Minibinder mutations against a DUF86 domain-containing protein

The target was a DUF86 domain-containing protein from Acidimicrobiia, possibly a single domain of it. Its site was mostly helical, with a nonpolar patch bordered by charged side chains.

Target sequence: MTPAGPDREVVGRRLRALDDALADLEILRDVSVDRLRAEPLTRAAAERLLQVVVDLAIDVNAHLVVTALGRAPATGRESFTLLVDVGAIDQELADRLAPSAGLRNVLVHRYTDIRVELVAAAIGPVLDDFAAYVRAVATHIA

Starting binder: MKKKEEIEEELKKIAKEKMKYANSPEEVDKVADEVLEKAMEFPGFTEKEVYEIIYEYIFDFFSN

Backbone model:
Amino acid sequence: MTPAGPDREVVGRRLRALDDALADLEILRDVSVDRLRAEPLTRAAAERLLQVVVDLAIDVNAHLVVTALGRAPATGRESFTLLVDVGAIDQELADRLAPSAGLRNVLVHRYTDIRVELVAAAIGPVLDDFAAYVRAVATHIA
Amino acid sequence: MKKKEEIEEELKKIAKEKMKYANSPEEVDKVADEVLEKAMEFPGFTEKEVYEIIYEYIFDFFSN
Repeated sequence: MTPAGPDREVVGRRLRALDDALADLEILRDVSVDRLRAEPLTRAAAERLLQVVVDLAIDVNAHLVVTALGRAPATGRESFTLLVDVGAIDQELADRLAPSAGLRNVLVHRYTDIRVELVAAAIGPVLDDFAAYVRAVATHIA
Repeated sequence: MKKKEEIEEELKKIAKEKMKYANSPEEVDKVADEVLEKAMEFPGFTEKEVYEIIYEYIFDFFSN
């Protein structure tokens, strides 16, 4: 039997959820810093969507890494790094994705005053890099 | 000339080098301020563009 392949249905459902979160976040791609300052609910939505995107990806990473390598990633950052060893993404994409674990840690803990400028600035890179992530992982599990 | 793209690469290099010495969230913020101040010396940059340039380096500090 071939026990090593990923569970395509489980990963596929999570990639669809990630795509849905990216579609929602896309609405805010060009949001101004002034709007985020003036509209607390819009800022909260942006922060939550950024967190959801990264959390869904880290969850997919953990599944793929355990399946392929037999061990769990120690951190969200490592989960992206180990995807290169799995063969799901290339090194350049992993390098662009790994700092998003830091973004997620800041958003979850809320113990630092994240500048609204950083929230606004993260949206574009997250949209672009995680769209590439979804495509690469979808290809990997096909 | 690729003037803006060359400045962007310089800003990335500065952020990367200075982030090596950051030991606290406050020092990360100071690096961000320094990079922003340098970028604003050149016409054509917005604060959003500068934060997008340094996004990876600012959050790498918090990634563990």

The 64-residue binder faced the site mainly with its third helix, assisted by its second. All structures and binding effects described here were computed, not measured. Each mutant was made from the best design so far, called the parent, and compared with it.

P25L+Y55F+F59L+D60N changed binder residues that touched, respectively, the target's Thr112, the patch around Leu103 and Ala122, the stretch from Pro99 to Leu118, and Arg77. The calculation strongly disfavored it and could not place the binder reliably. Losing the Asp60 salt bridge and reshaping the aromatic core may both have mattered.

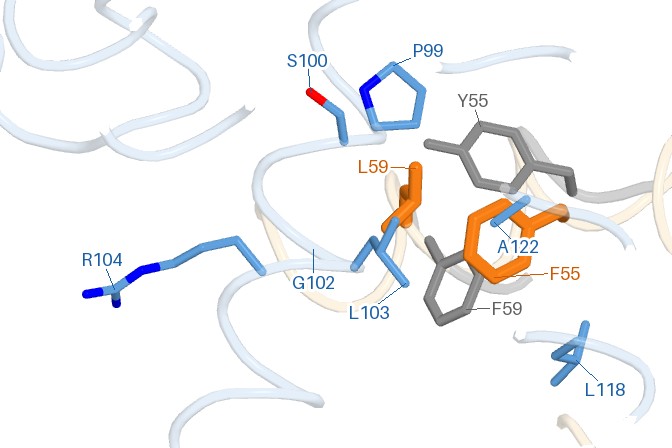
F59L and Y55F near target Pro99, Leu103 and Leu118, overlaid on the parent's pose, with old side chains gray, new ones orange and target residues blue. These views use one predicted model apiece and draw its polar contacts as dashes; the text follows the consensus of the predictions, so the two can differ.

In D33M+E52L+E56D+F62Y, the original residues had paired with target Arg115, lain against Ala121 and Pro125, touched Pro99, and covered Gly102 and Val106, in that order. Computed binding fell sharply, with no dependable pose. Methionine cannot form a salt bridge, which was one possible cost.

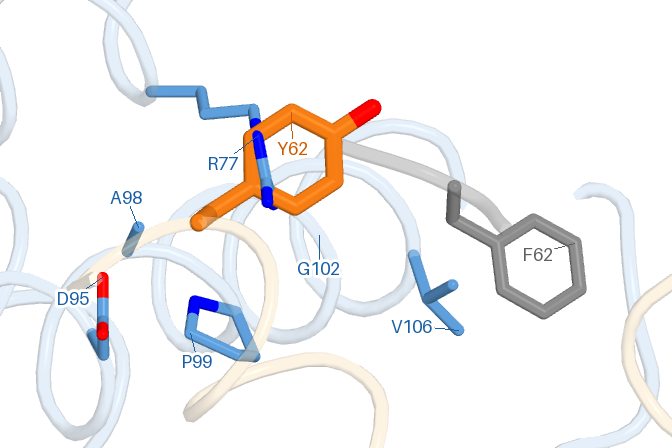
F62Y near target Gly102 and Val106, overlaid on the parent's pose.

E52Y+Y55L+E56I+D60T replaced third-helix residues that met the target's Ala121, Leu103, Pro99 and Arg77, among others. It was predicted to destabilize the complex greatly, and no clear binding mode emerged. Removing three acids and an aromatic ring together left the cause unresolved.

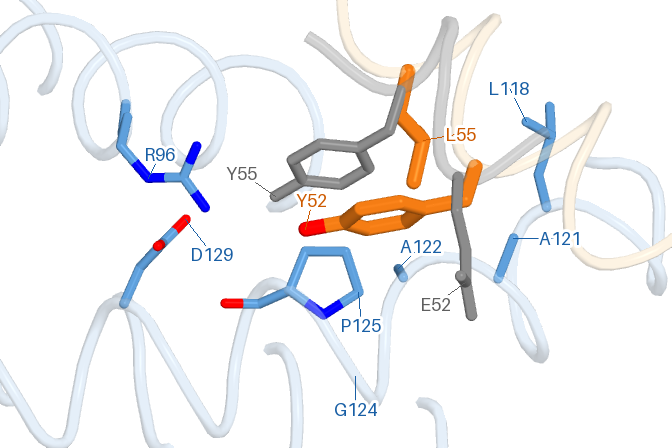
Y55L and E52Y near target Ala121, Ala122 and Pro125, overlaid on the parent's pose.

Y51F+E56K+F59A+F62Y altered the tyrosine hydrogen-bonded to target Arg115, the glutamate on Pro99, the phenylalanine spanning the nonpolar patch, and the ring over Gly102 and Val106. The calculation strongly favored this mutant, which became the parent. Phe51 packed against target Arg115, Glu117 and Leu118, Lys56 only grazed Pro99, and Ala59 retained just Pro99. Tyr62 kept the old packing and a backbone hydrogen bond to Asn105. Binder Glu47 also reached target Val33 and formed a salt bridge with Arg37, though close to acidic Asp34. A smaller residue at 59 may have let the helix seat better, but no mutation was tested alone.

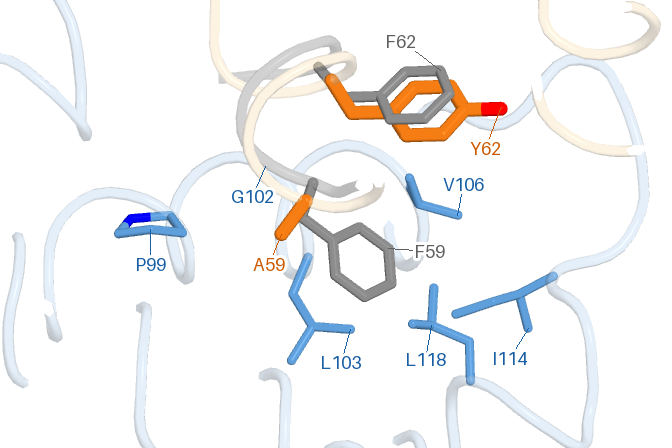
F59A and F62Y beside target Pro99, Gly102, Leu103 and Val106.

E26K+F51I+Y55V+K56V changed a residue with no steady contact, both rings lying against target Leu118, and the lysine near Pro99. Computed binding went far down, and the pose became uncertain. The β-branched replacements suit helices poorly and probably covered less surface than the rings.

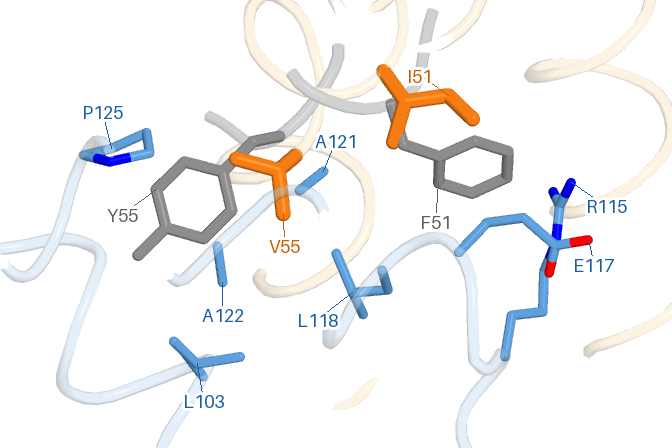
F51I and Y55V near target Arg115, Leu118 and Ala122.

E6I+D29E+D33N+D60G combined a change outside the interface with changes to both aspartates at target Arg115 and the one paired with Arg77. The mutant was heavily disfavored by the calculation. The binder shifted, Glu29 and Gly60 made no steady contact, and Asn33 held Arg115 by a hydrogen bond. Binder Glu47 lost Val33 and Arg37, so the penalty may have reflected a changed seating.

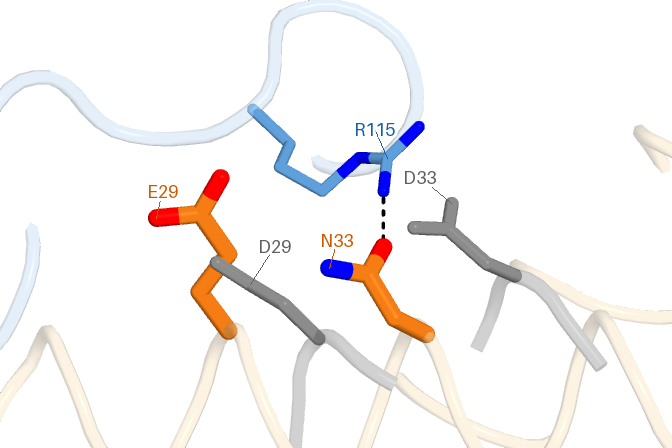
D29E and D33N beside target Arg115.

Before D33N+Y55L+A59Y, binder Asp33 paired with target Arg115, Tyr55 covered Leu103, Leu118 and Ala122, and Ala59 touched Pro99. A large destabilization was predicted. In a shifted pose, Asn33 merely packed against Arg115, Leu55 moved to Pro99, and Tyr59 reached Gly102, Leu103, Val106 and Ile114. The bulky ring may have displaced the helix, as binder Glu47 lost Val33.

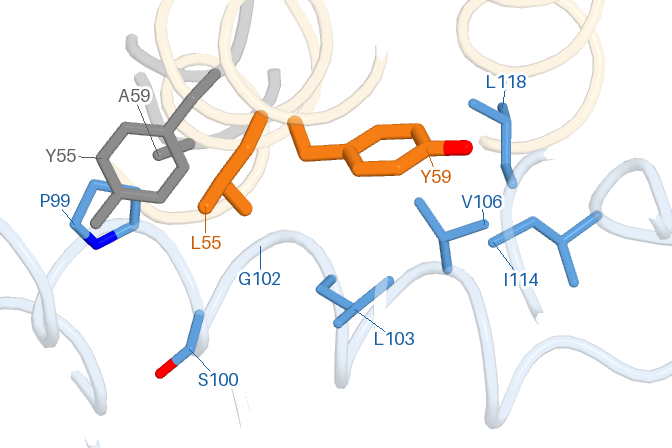
Y55L and A59Y near target Pro99, Leu103 and Val106, with the parent overlaid on the new pose.

D29G+E47K+E52D replaced the binder's contacts with target Arg115, with Val33 and Arg37, and with Ala121. Computed binding dropped steeply, leaving no trustworthy pose. Lysine at 47 might complement nearby Asp34 and Glu117, but it could not preserve the Arg37 salt bridge.

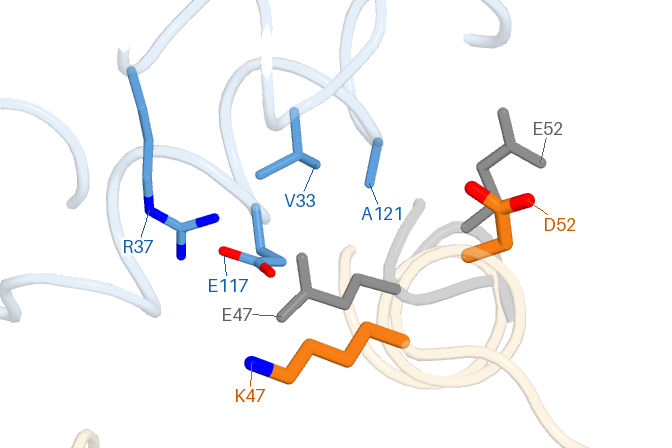
E47K and E52D near target Val33, Arg37 and Ala121.

K18R+A59M+D60G+S63A changed a noncontacting lysine, the alanine on target Pro99, and the aspartate and serine that both engaged Arg77. The calculation disfavored it by a wide margin. Met59 added Leu103 and Leu118, Gly60 barely reached the target, and Ala63 packed against Arg77 and Ala101. Binder Asp29 lost its backbone hydrogen bond to Arg115 and Glu47 lost Val33, again suggesting that bulk at 59 disturbed distant contacts.

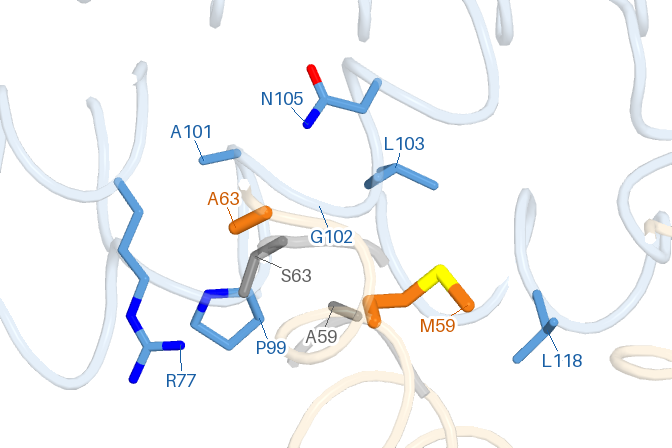
S63A and A59M near target Arg77, Pro99 and Leu103.

D29E+D60W+S63N altered an aspartate at target Arg115 and the same two partners of Arg77. It was predicted to weaken the complex severely. The binder moved, with Glu29 forming a salt bridge to Arg115, Trp60 lying against Asn105, Val106 and His109, and Asn63 making no steady contact. These gains apparently did not offset losses that included the Glu47 salt bridge to target Arg37.

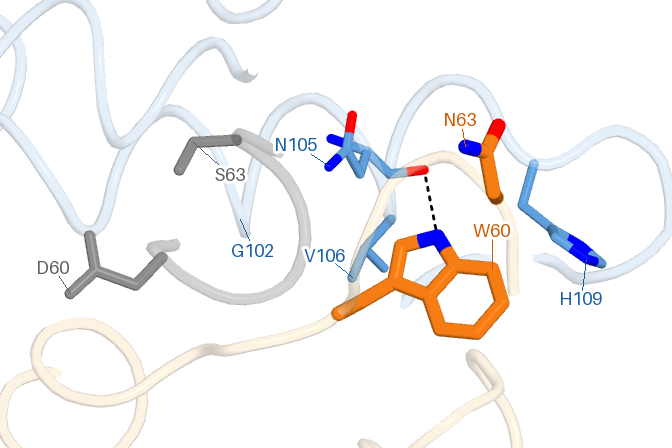
D60W and S63N near target Asn105, Val106 and His109, with the parent overlaid on the new pose.

In D29P+E47D+A59M, the outgoing residues had contacted target Arg115, Val33 and Arg37, and Pro99. Computed binding was much lower, and the binder had no well-defined position. Proline can strain a helix, the shorter acid may have fallen short of Arg37, and methionine added bulk at 59.

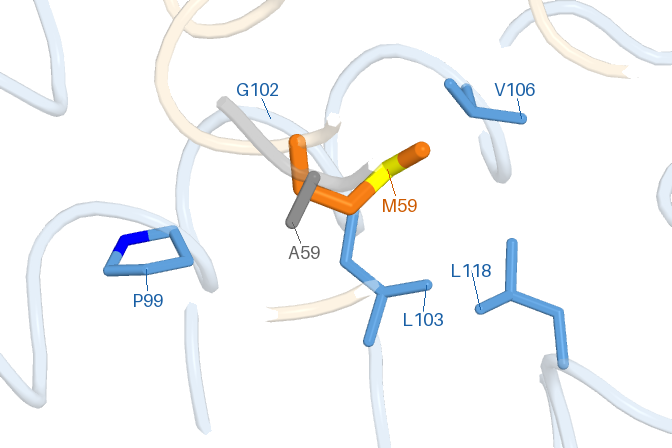
A59M near target Pro99, Leu103 and Leu118.

E8K+K20A+S63A changed two first-helix residues without steady contacts and the serine hydrogen-bonded to target Arg77. Computed binding went up, and all three mutations were carried forward. Ala63 packed against Arg77 and Ala101, while the other two stayed off the target. The hydrogen bond thus seemed dispensable. Alanine's preference for helices or the altered surface charge may have helped.

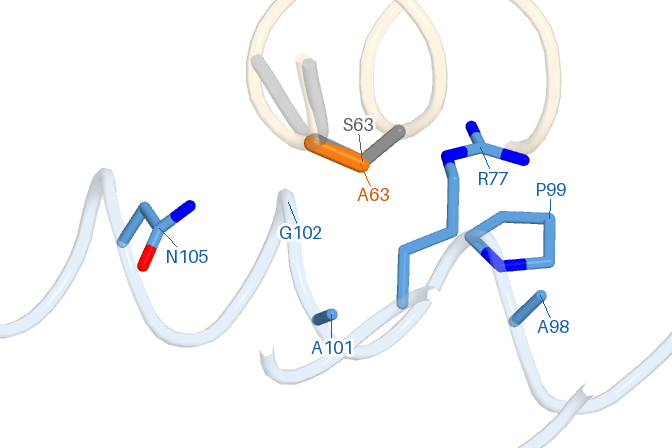
S63A beside target Arg77 and Ala101.

D29P+A32E+F51R centered on target Arg115, which formed a salt bridge with binder Asp29, brushed Ala32 and packed against Phe51. The calculation disfavored this mutant. Pro29 still touched Arg115 and Glu32 gained a salt bridge to it, but binder Asp33 lost its own. Arg51 gave up Leu118 and sat close to Arg115, so charge repulsion and lost packing were plausible costs.

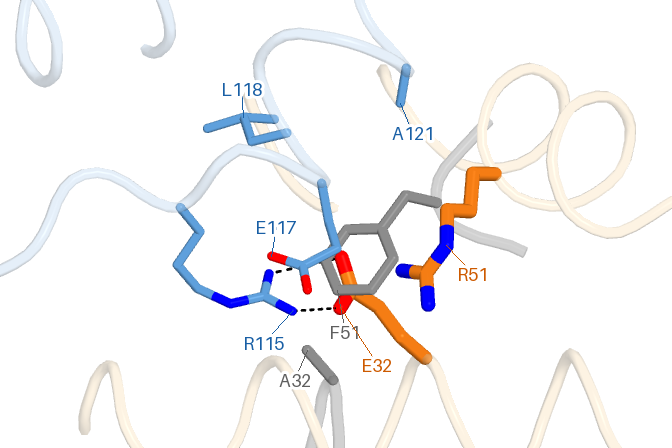
F51R and A32E near target Arg115, Glu117 and Leu118.

M19V+M40K+I54Q changed one residue in each binder helix, none in steady contact with the target. It was predicted to stabilize the complex and became the parent. The new residues also stayed off the target, and binder Lys56 now packed against Pro99. That small change did not clearly explain the gain, which may have arisen within the binder's fold.

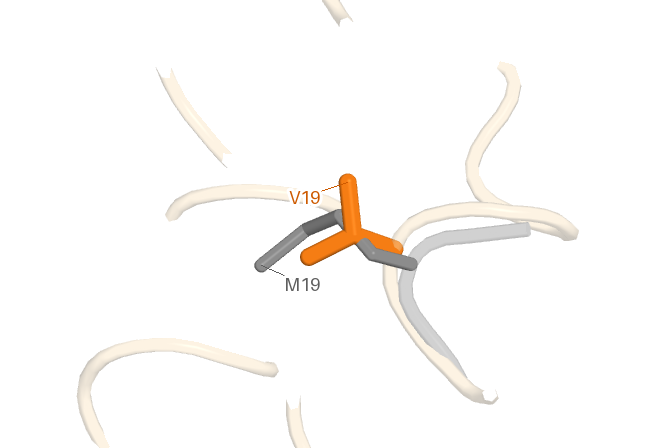
M19V, with no target residue close enough to draw.

P25M+E47D+E52R+A63R replaced a proline that by then lacked steady contact, the glutamate paired with target Arg37, and the residues on Ala121 and Arg77. Computed binding declined sharply, with no credible pose. Shortening Glu47 and placing an arginine beside target Arg77 were both possible liabilities.

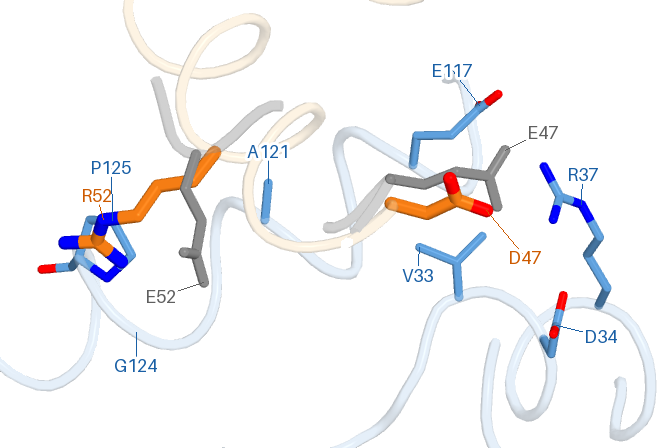
E47D and E52R near target Arg37, Ala121 and Pro125, overlaid on the parent's pose.

K48R+F51Y+Y55R+A63S changed the lysine hydrogen-bonded to the backbone of target Arg29 and Val31, the rings on Leu118 and Leu103, and the alanine on Arg77. The calculation was strongly against it and left the pose unsettled. Tyr51 and Ser63 had been accommodated in the starting design, which cast more suspicion on the arginines, especially a charge at 55 facing nonpolar surface.

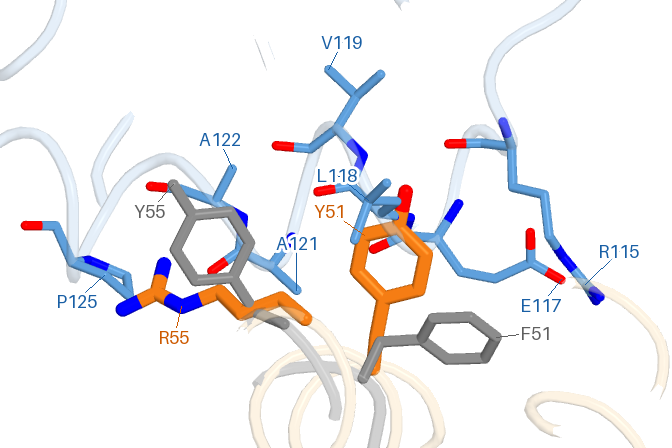
Y55R and F51Y near target Arg115, Leu118 and Ala122, overlaid on the parent's pose.

I14M+K18R+E41Q involved only residues with no steady target contact. Computed binding was essentially unchanged, and the parent was kept. The replacements made no steady contacts either. Binder Asp29 lost its salt bridge to target Arg115, suggesting that this pairing was not critical.

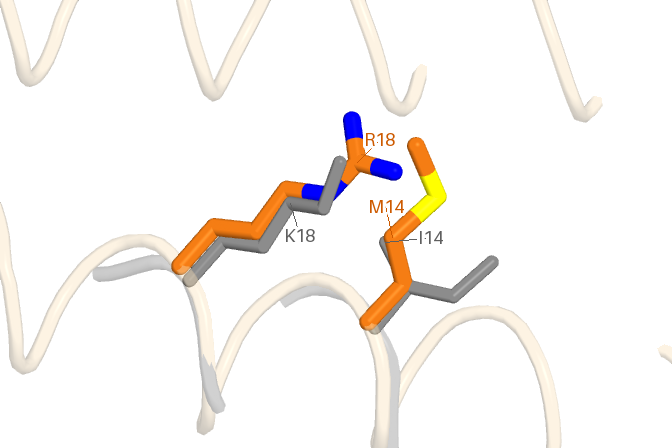
I14M and K18R, with no target residue close enough to draw.

Y21K+D33N+D60G changed a noncontacting tyrosine and the aspartates paired with target Arg115 and Arg77. The predicted stability of the complex stayed about the same, so the parent remained. Asn33 hydrogen-bonded to Arg115, Gly60 only skimmed Arg77 and Pro99, and binder Asp29 lost its backbone hydrogen bond. Both salt bridges appeared expendable here, so their loss alone probably did not explain the earlier declines.

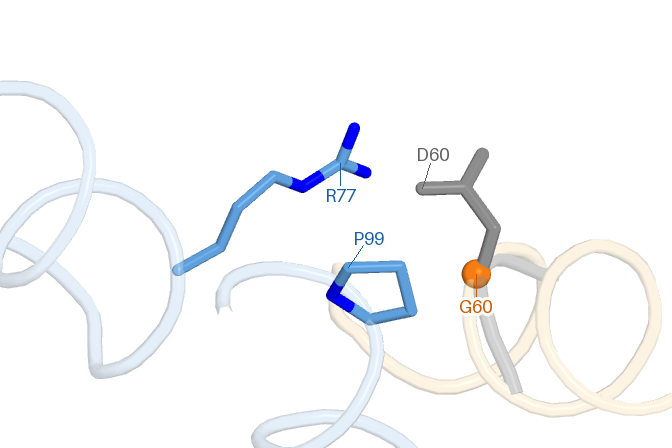
D60G near target Arg77 and Pro99.

The best design combined Y51F+E56K+F59A+F62Y, E8K+K20A+S63A and M19V+M40K+I54Q. The calculation favored it greatly over the start and modelled its interface with confidence.

Final binder: MKKKEEIKEELKKIAKEKVAYANSPEEVDKVADEVLEKAKEFPGFTEKEVFEIQYKYIADFYAN

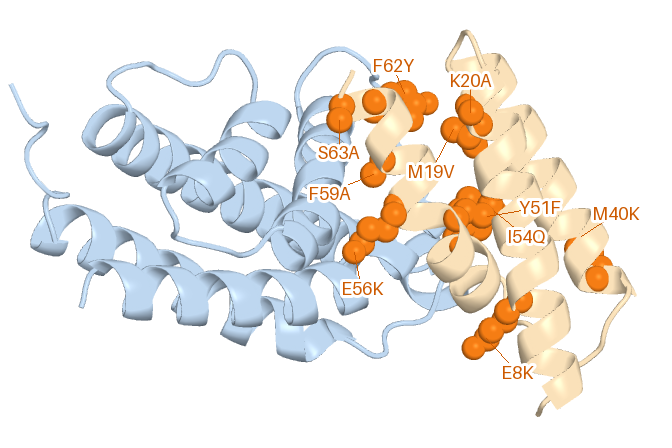
The final complex, with the target pale blue, the binder pale orange and side chains that differ from the start as orange spheres.

For this target, the predictions favor a third helix with aromatic residues at binder positions 51, 55 and 62: phenylalanine against target Arg115, Glu117 and Leu118, tyrosine on Leu103, Ala122 and Pro125, and tyrosine over Gly102 and Val106. They favor alanine at 59 and 63, beside target Pro99 and Arg77, with Ile58 retained on Leu118. At the other end of the helix, they favor keeping Glu47 for target Arg37, Lys48 for the backbone of Arg29 and Val31, and Glu52 against Ala121. Binder Asp29, Asp33 and Asp60 complement target Arg115 and Arg77, although their salt bridges look less essential. The predictions argue against bulk at 59, arginine facing the target's arginines, and replacing Glu47, Glu52 or Tyr55. Because every mutant carried several mutations, each of these preferences is an inference from combinations.